Antibody Fv variants against a polyhydroxyalkanoic acid system protein

The target is a polyhydroxyalkanoic acid system protein from Pseudomonadota: MSIEQTTINLGDEYDNALRDALRAVLLNNKAMGVDTSWGIGGSQEIAMSKVRLGDGLITIESETYIGLTISGPKQIVEKLAEEVRKELNPSSD

The starting antibody Fv, numbered sequentially along each chain, is: VH: QVQLQQSGPRLVRPSQTLSLTCAISGDSITDRSREWSWIRQSPSRGLEWLGRTVLFFFPHNDYAVSVKSRITVNPDTSRNQFTLQLNSVTPEDTALYYCARADVSGSGFYIAYWGQGTLVTVSS VL: QSALTQPASVSGSPGQSITISCTGTSSDIGYKDYVSWYQQHPDKAPKVLLYDVSKRPSGVSSRFSGSKSGNTASLTISGLQAEDQADYHCSSLTRNFRWVFGGGTKLTVL

Predicted complex (target, then binder):
């Protein structure tokens, strides 16, 4: 059975509070780093990091003018995105 | 087996820069599930985390608020080591300094290995 | 002042149990389960005893156990032995992912 994949744009790639929240959420879920790479396309920079959460592989991309995105199995990615939102706004819960 | 070996001067004059080096054996500074930290200990303050270099996810450094204007922690991946530089020291920076590896992912969240410690005295 | 509050000293007799408290805030002990405990004998570096509140690394005796309630974590040492005489430090990651420590507790085994 294939596992449905999705991509969620979390926000601006240079938003430090967002990056800190994503880091906290990944660490709270016991993510393990697998790979990091980057590339250049003209004036744009793309950074990618891959992390493992259990059997799921999550790709995190930071791309100039595109933003900070997470990609992977839909259930996991949606859960992580909601947890990032909660981490940024803990009083809203 | 993982070992963290510290080196650097033990006496530093006020207003100078304290510089220490931590050499890593039995492990790699590039492991993405590690943080490489400096911690100091004094009778008046106990253990105090100073800062870290992190190559996990997107590389960055984090520093304690109390020292953030004066501290730099730098990785040296080619030599498998990392350094502490603490500028503008005063006698209040006199302490036993440790480098440390913190484990911060699937294995749990704790400071797993400590260097042997370097007692640094700041005085005229 | 240390970020986390521990008693300065505790004592017990061989065979007894003792508990060391570590109190912080909702931004550290109360944030998540990032509490760890370290044993430090004289003239030696600290050594991890417990992590993630209650988990023991390989090689650490089951006599050491941990718990937390609200903003207070506890280390319990059962069946005290002479070699347990040491300093004990609690620590936590904060919401901002910085390590904070307690002031340390000197355990004397009488």
């Amino acid at each position: 059975m294939s596992i449905e994949q999705t991509t969620i744009n979390l926000g601006d790639e240079y938003d430090n509070a967002l990056r800190d929240a994503l880091r906290a959420v990944l660490l709270n879920n016991k993510a393990m780093g697998v790979d990091t790479s980057w590339g250049i396309g003209g004036s744009q920079e793309i950074a990618m990091s891959k992390v493992r959460l259990g059997d799921g592989l999550i790709t995190i991309e930071s791309e100039t003018y595109i933003g900070l995105t997470i990609s992977g199995p839909k259930q996991i990615v949606e859960k992580l995105a909601e947890e990032v939102r909660k981490e940024l706004n803990p009083s809203s819960d | 087996q993982v070992q963290l070996q510290q080196s650097g001067p033990r006496l530093v004059r006020p207003s100078q820069t304290l510089s220490l080096t931590c050499a890593i054996s039995g492990d790699s500074i590039t492991d993405r599930s590690r943080e490489w930290s400096w911690i100091r200990q004094s009778p008046s303050r106990g253990l105090e985390w100073l800062g870290r270099t992190v190559l996990f996810f997107f590389p960055h450094n984090d520093y304690a608020v109390s020292v953030k204007s004066r501290i730099t922690v730098n990785p040296d991946t080619s030599r498998n080591q990392f350094t502490l530089q603490l500028n503008s020291v005063t006698p209040e920076d006199t302490a036993l300094y440790y480098c440390a590896r913190a484990d911060v992912s699937g294995s749990g969240f704790y400071i797993a290995y400590w260097g042997q410690g370097t007692l640094v005295t700041v005085s005229s | 002042q240390s970020a986390l509050t521990q008693p300065a000293s505790v004592s017990g007799s061989p065979g007894q149990s003792i508990t060391i408290s570590c109190t912080g805030t909702s931004s550290d002990i109360g944030y998540k389960d990032y509490v760890s405990w370290y044993q430090q004998h004289p003239d030696k570096a600290p050594k991890v005893l417990l992590y993630d509140v209650s988990k023991r690394p390989s090689g650490v005796s089951s006599r050491f156990s941990g718990s937390k309630s609200g903003n207070t974590a506890s280390l319990t040492i059962s069946g005290l032995q002479a070699e347990d005489q040491a300093d004990y430090h609690c620590s936590s990651l904060t919401r901002n992912f910085r390590w904070v420590f307690g002031g340390g507790t000197k355990l004397t085994v009488l």

All structures and binding outcomes here are computational predictions, and none has been measured.

Were the binder to take on heavy-chain V54I/light-chain F97L, the predicted result would be better binding. Light-chain L97 keeps the phenylalanine's contacts with target helix residues A24 and L27 and also reaches R23. Heavy-chain V54 only grazes target R23, and I54 has no steady contact, but nearby F56 and F57 meet more of the target's nonpolar surface. Leucine may fit the helix better than a rigid ring, although neither mutation is tested alone. Both enter the working design.

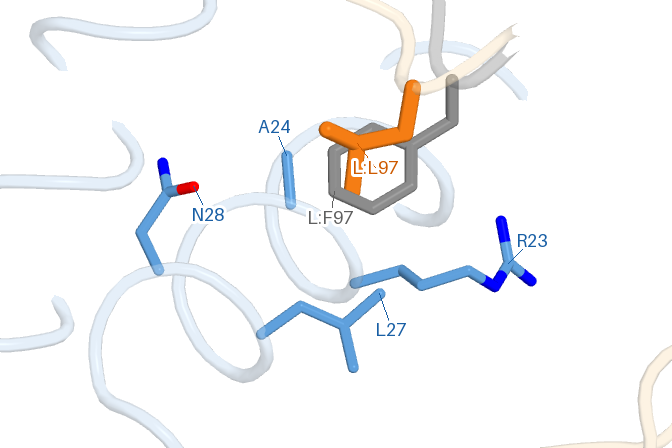
Light-chain F97L, with the old side chain in gray, the new one in orange and target R23, A24, L27 and N28 in blue. Only one of the repeated predictions is pictured each time, with dashes for its possible hydrogen bonds; the discussion ignores those that don't recur across predictions.

From what the model says, heavy-chain P59I/H60Q likely diminishes binding. P59 rests against target W38, whereas I59 only brushes R19. H60 lies against target R23 and hydrogen-bonds to it, while Q60 bonds to D20 instead. The pose shifts, and heavy-chain F56 and F58 lose some packing, suggesting that the original pair helps position this CDR-H2 loop. The working design is unchanged.

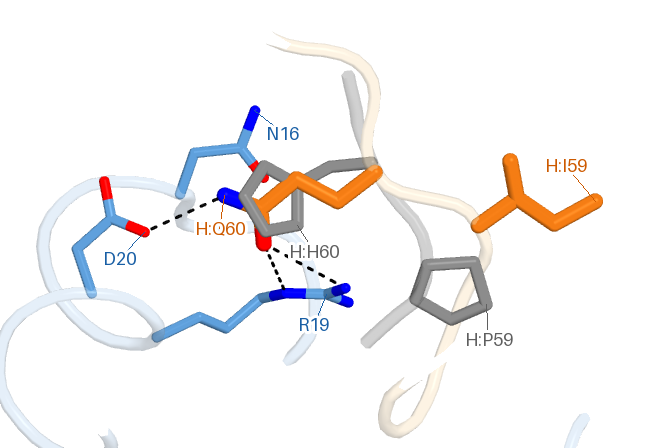
Heavy-chain P59I/H60Q near target N16, R19 and D20, with the old binder laid onto the new pose.

Here heavy-chain F57W/light-chain Y31M is examined, and predicted binding is greatly diminished. In the working design, heavy-chain F57 sits among target L22, R23, L26 and I60, and light-chain Y31 hydrogen-bonds to target N28 and E87. The variant cannot be placed reliably, so its contacts are unknown. Tryptophan may be too bulky for the site, and methionine lacks tyrosine's hydroxyl. Neither is kept.

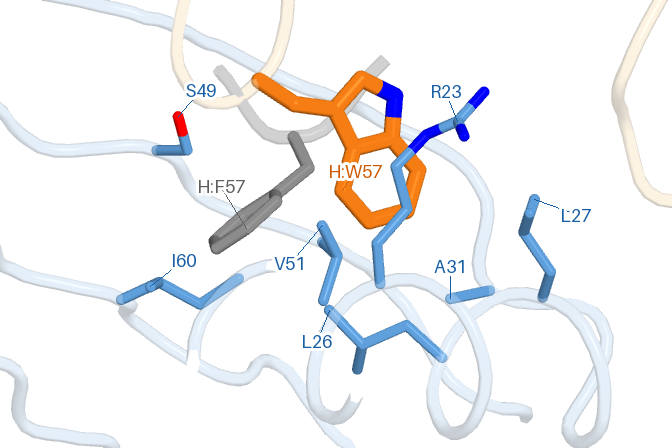
Heavy-chain F57W with target R23, L26, L27, V51 and I60.

For the heavy-chain R32G/H60F variant, the modelled interface binds worse. R32, in CDR-H1, lies along target strand residues G33, V34 and T36 and hydrogen-bonds to T36, while glycine leaves only a faint contact with G33. F60 leans on target R19 and cannot make histidine's hydrogen bond to R23. The binder also shifts, drawing heavy-chain F56 off target L26, L27 and A31. Either mutation could be responsible, and both are dropped.

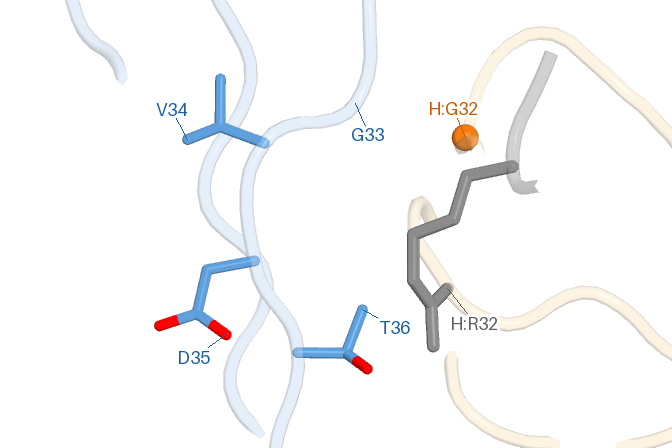
Heavy-chain R32G beside target G33, V34, D35 and T36.

The computed verdict on heavy-chain F57E/light-chain L97Y is strongly detrimental. No trustworthy pose emerges, so any explanation rests on the old contacts. Glutamate would bring a charge among target L22, L26 and I60, where burial is probably costly, and tyrosine would return a large ring to the helix face at target A24 and L27. The working design stands.

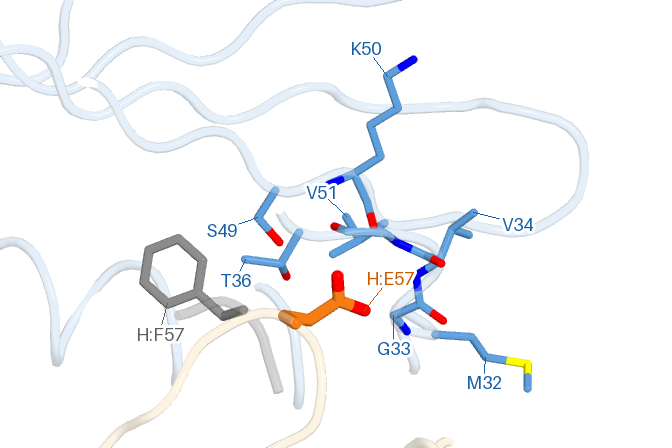
Heavy-chain F57E near target M32 to T36 and S49 to V51, with the variant laid onto the earlier design's pose.

One would expect the heavy-chain L55F/F57Y variant to bind much more tightly than the working design. Y57 retains the ring's contacts with target L22, R23, L26 and I60 and adds a hydrogen bond to the backbone of R19. Light-chain R98 also gains a salt bridge to target D20. Heavy-chain position 55 has no steady contact before or after, which makes tyrosine the more obvious contributor, but F55 could help by shaping the loop. Both mutations are carried forward.

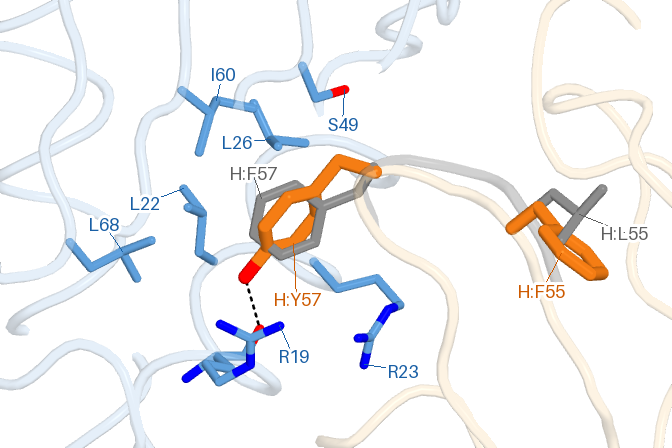
Heavy-chain L55F/F57Y with target R19, L22, R23, L26 and I60.

Were the binder to take on heavy-chain F56Q/light-chain Y34D, the expected result would be a large loss of binding. Heavy-chain F56 covers a nonpolar patch of target L26, L27, A31, G33 and V51. Glutamine gives this up and keeps only the backbone hydrogen bond to target R23. Light-chain Y34 touches and hydrogen-bonds to target N28, which the shorter aspartate does not hold. The pose shifts, plausibly because two anchors go at once, and the pair is discarded.

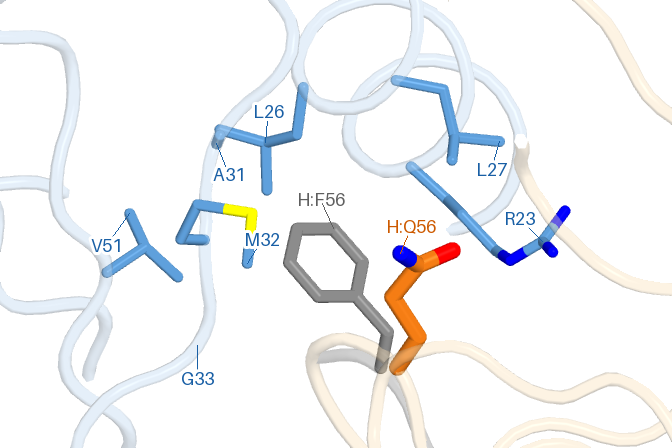
Heavy-chain F56Q among target R23, L26, L27, A31, G33 and V51.

According to the model, light-chain Y34R/L97W likely diminishes binding severely. R34 still hydrogen-bonds to target N28 but lacks the ring's packing, and W97 meets target A24 and L27 as leucine does. Elsewhere, hydrogen bonds from light-chain Y31 to target N28 and from heavy-chain F56 to target R23 disappear. The local contacts hardly explain so large a drop, though the new side chains may displace their neighbours. Neither is retained.

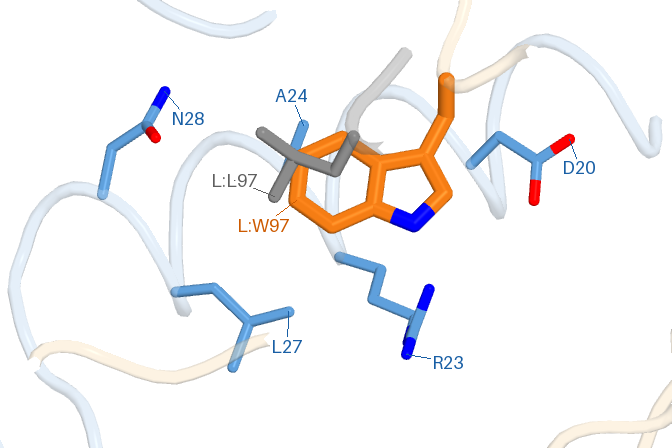
Light-chain L97W beside target D20, R23, A24, L27 and N28.

This trial examines heavy-chain Y57M/light-chain S26K, and predicted binding is essentially unaffected. Heavy-chain M57 stays against target L22, R23 and L26, without tyrosine's contact with I60 or its hydrogen bond to R19. Light-chain position 26 has no steady contact in either form. A nonaromatic, hydrophobic residue thus seems adequate at heavy-chain 57, but the working design stays as it is.

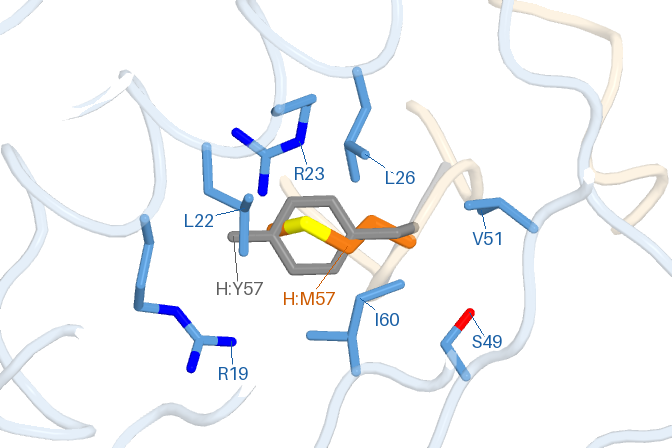
Heavy-chain Y57M with target R19, L22, R23, L26 and I60.

For the heavy-chain Y57P/light-chain Y34H variant, the interface is predicted to bind better. Heavy-chain P57 loses target R19, L22 and I60 but keeps contact with R23 and L26 and the backbone hydrogen bond to S49. Light-chain H34 preserves the hydrogen bond to target N28. Target R23 gains a salt bridge with heavy-chain E35 and packing from I54, although it also nears the like-charged heavy-chain R52. Proline may stiffen the loop in a useful shape, but its share cannot be separated from histidine's. Both join the working design.

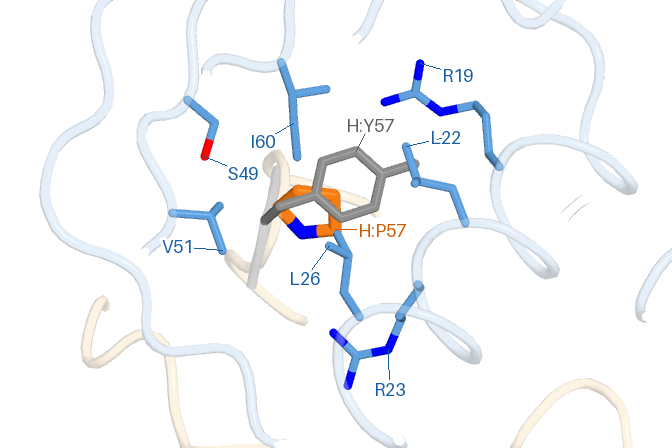
Heavy-chain Y57P with target R19, L22, R23, L26, S49 and I60.

On light-chain Y31F/N96S, the modelled verdict is strongly detrimental. Y31 hydrogen-bonds to target N28 and E87, whereas phenylalanine, lacking the hydroxyl, merely skims N28. S96 loses asparagine's contact with target D20, and the salt bridge from heavy-chain E35 to target R23 also goes. The hydroxyl probably matters, though serine may share the blame. Both mutations are left out.

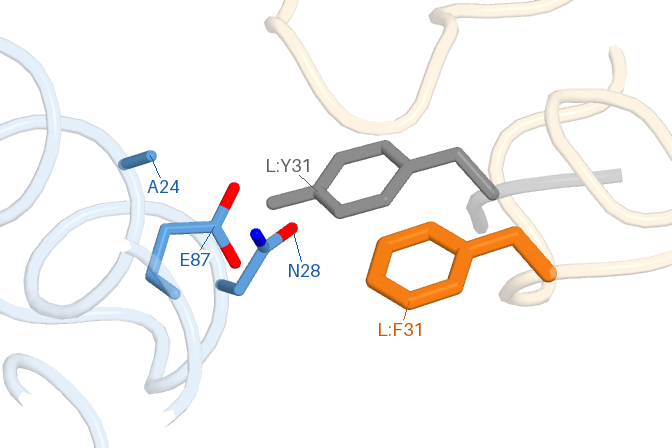
Light-chain Y31F near target A24, N28 and E87.

One would expect heavy-chain F58Y/F109W to bind far more weakly than the working design. F58 lies across the target strands at A47 to S49 and I60 to S62. Y58 keeps only target I60 from that set and meets R19 and L68 instead, perhaps because the original site cannot accommodate a hydroxyl. W109, in CDR-H3, still touches target L27, but its bulk may explain why heavy-chain V104 leaves that leucine and light-chain Y31 and H34 lose their bonds to target N28. Neither mutation is adopted.

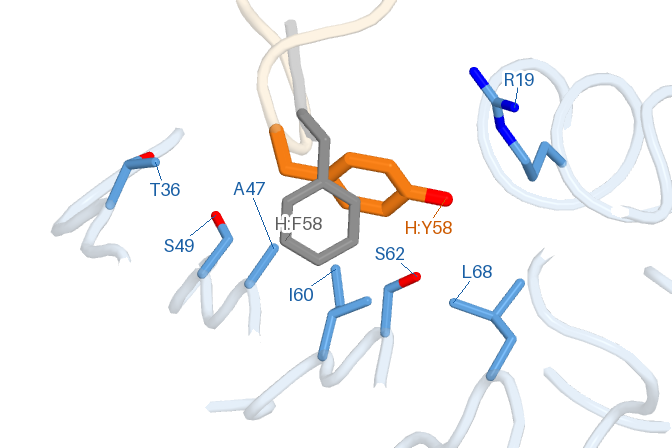
Heavy-chain F58Y among target R19, A47, S49, I60, S62 and L68.

Were the binder to take on heavy-chain E35I/I54E, the computed result would be a large loss of binding. The salt bridge to target R23 moves from position 35 to 54, replacing isoleucine's packing there, while I35 finds no steady partner. Heavy-chain F56 also loses its backbone hydrogen bond to that arginine. The placement of the charge appears to matter as well as its presence. The working design is unchanged.

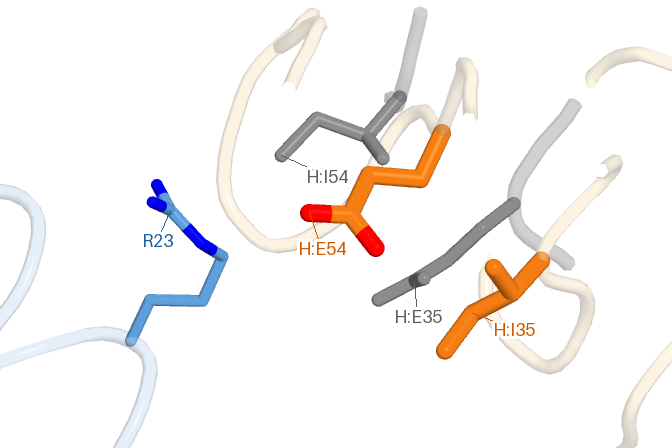
Heavy-chain E35I/I54E beside target R23.

From what the model says, heavy-chain G106Q/light-chain R95M likely diminishes binding sharply. Heavy-chain Q106 settles against target K30, which glycine scarcely reaches, and light-chain M95 touches target P90 just as arginine does. These contacts do not explain the outcome. The cause may be indirect, since light-chain Y31 loses its bond to target N28, and light-chain N96 and L97 come away from target D20 and L27 respectively. The pair is dropped.

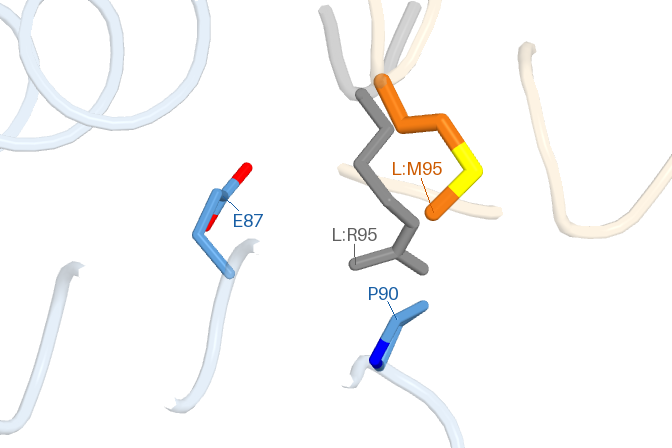
Light-chain R95M with target E87 and P90.

Here heavy-chain R32Q/G106E is examined, and modelled binding is about the same. Q32 keeps the contact with target G33 but not arginine's hydrogen bonds to T36 and S49. E106 rests against target K30 without forming a salt bridge. Either those hydrogen bonds contribute little or the two changes offset each other. Neither is carried forward.

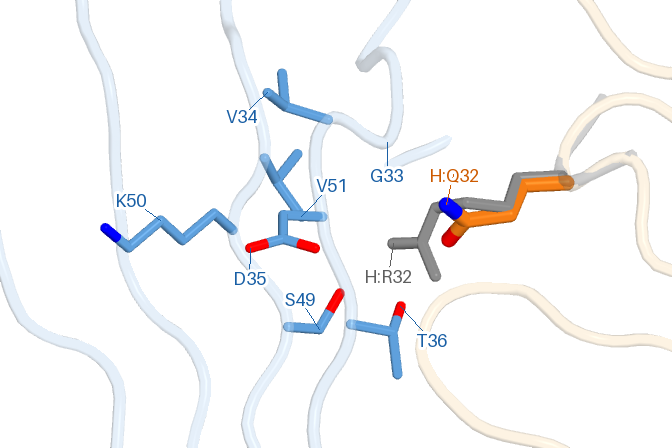
Heavy-chain R32Q near target G33 to T36 and S49 to V51.

The best design overall carries heavy-chain V54I/L55F/F57P and light-chain Y34H/F97L. It has a confidently modelled interface and is predicted to bind far better than the start. Its sequence is: VH: QVQLQQSGPRLVRPSQTLSLTCAISGDSITDRSREWSWIRQSPSRGLEWLGRTIFFPFPHNDYAVSVKSRITVNPDTSRNQFTLQLNSVTPEDTALYYCARADVSGSGFYIAYWGQGTLVTVSS VL: QSALTQPASVSGSPGQSITISCTGTSSDIGYKDHVSWYQQHPDKAPKVLLYDVSKRPSGVSSRFSGSKSGNTASLTISGLQAEDQADYHCSSLTRNLRWVFGGGTKLTVL

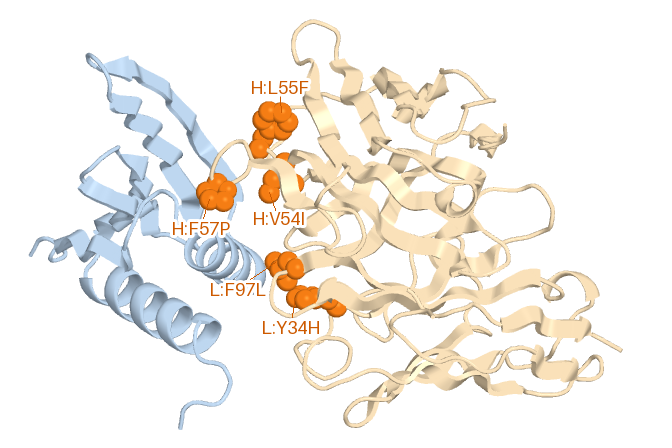
The whole final complex, with the target in pale blue, the binder in pale orange and side chains that differ from the start as orange spheres.

Against this target, the predictions favor a hydrophobic CDR-H2, with heavy-chain F56 over target L26, L27 and V51, and heavy-chain F58 across the strands around target S49 and I60. Between them, position 57 accepts phenylalanine, tyrosine, methionine or proline, with proline in the best combination. Target R23 is best served by a salt bridge from heavy-chain E35 and nonpolar packing from I54. On the light chain, the predictions favor Y31 bonding to target N28 and E87, histidine or tyrosine at 34 bonding to target N28, and leucine at 97 against target A24 and L27.

Because every trial pairs mutations, the cautions about single positions are inferences. On the heavy chain, the predictions argue against added polarity at 56 or 58, tryptophan or glutamate at 57, replacing H60, and moving the acid from 35 to 54. On the light chain, they argue against losing the Y31 hydroxyl, a charged residue at 34, methionine in place of R95, and aromatic bulk at 97.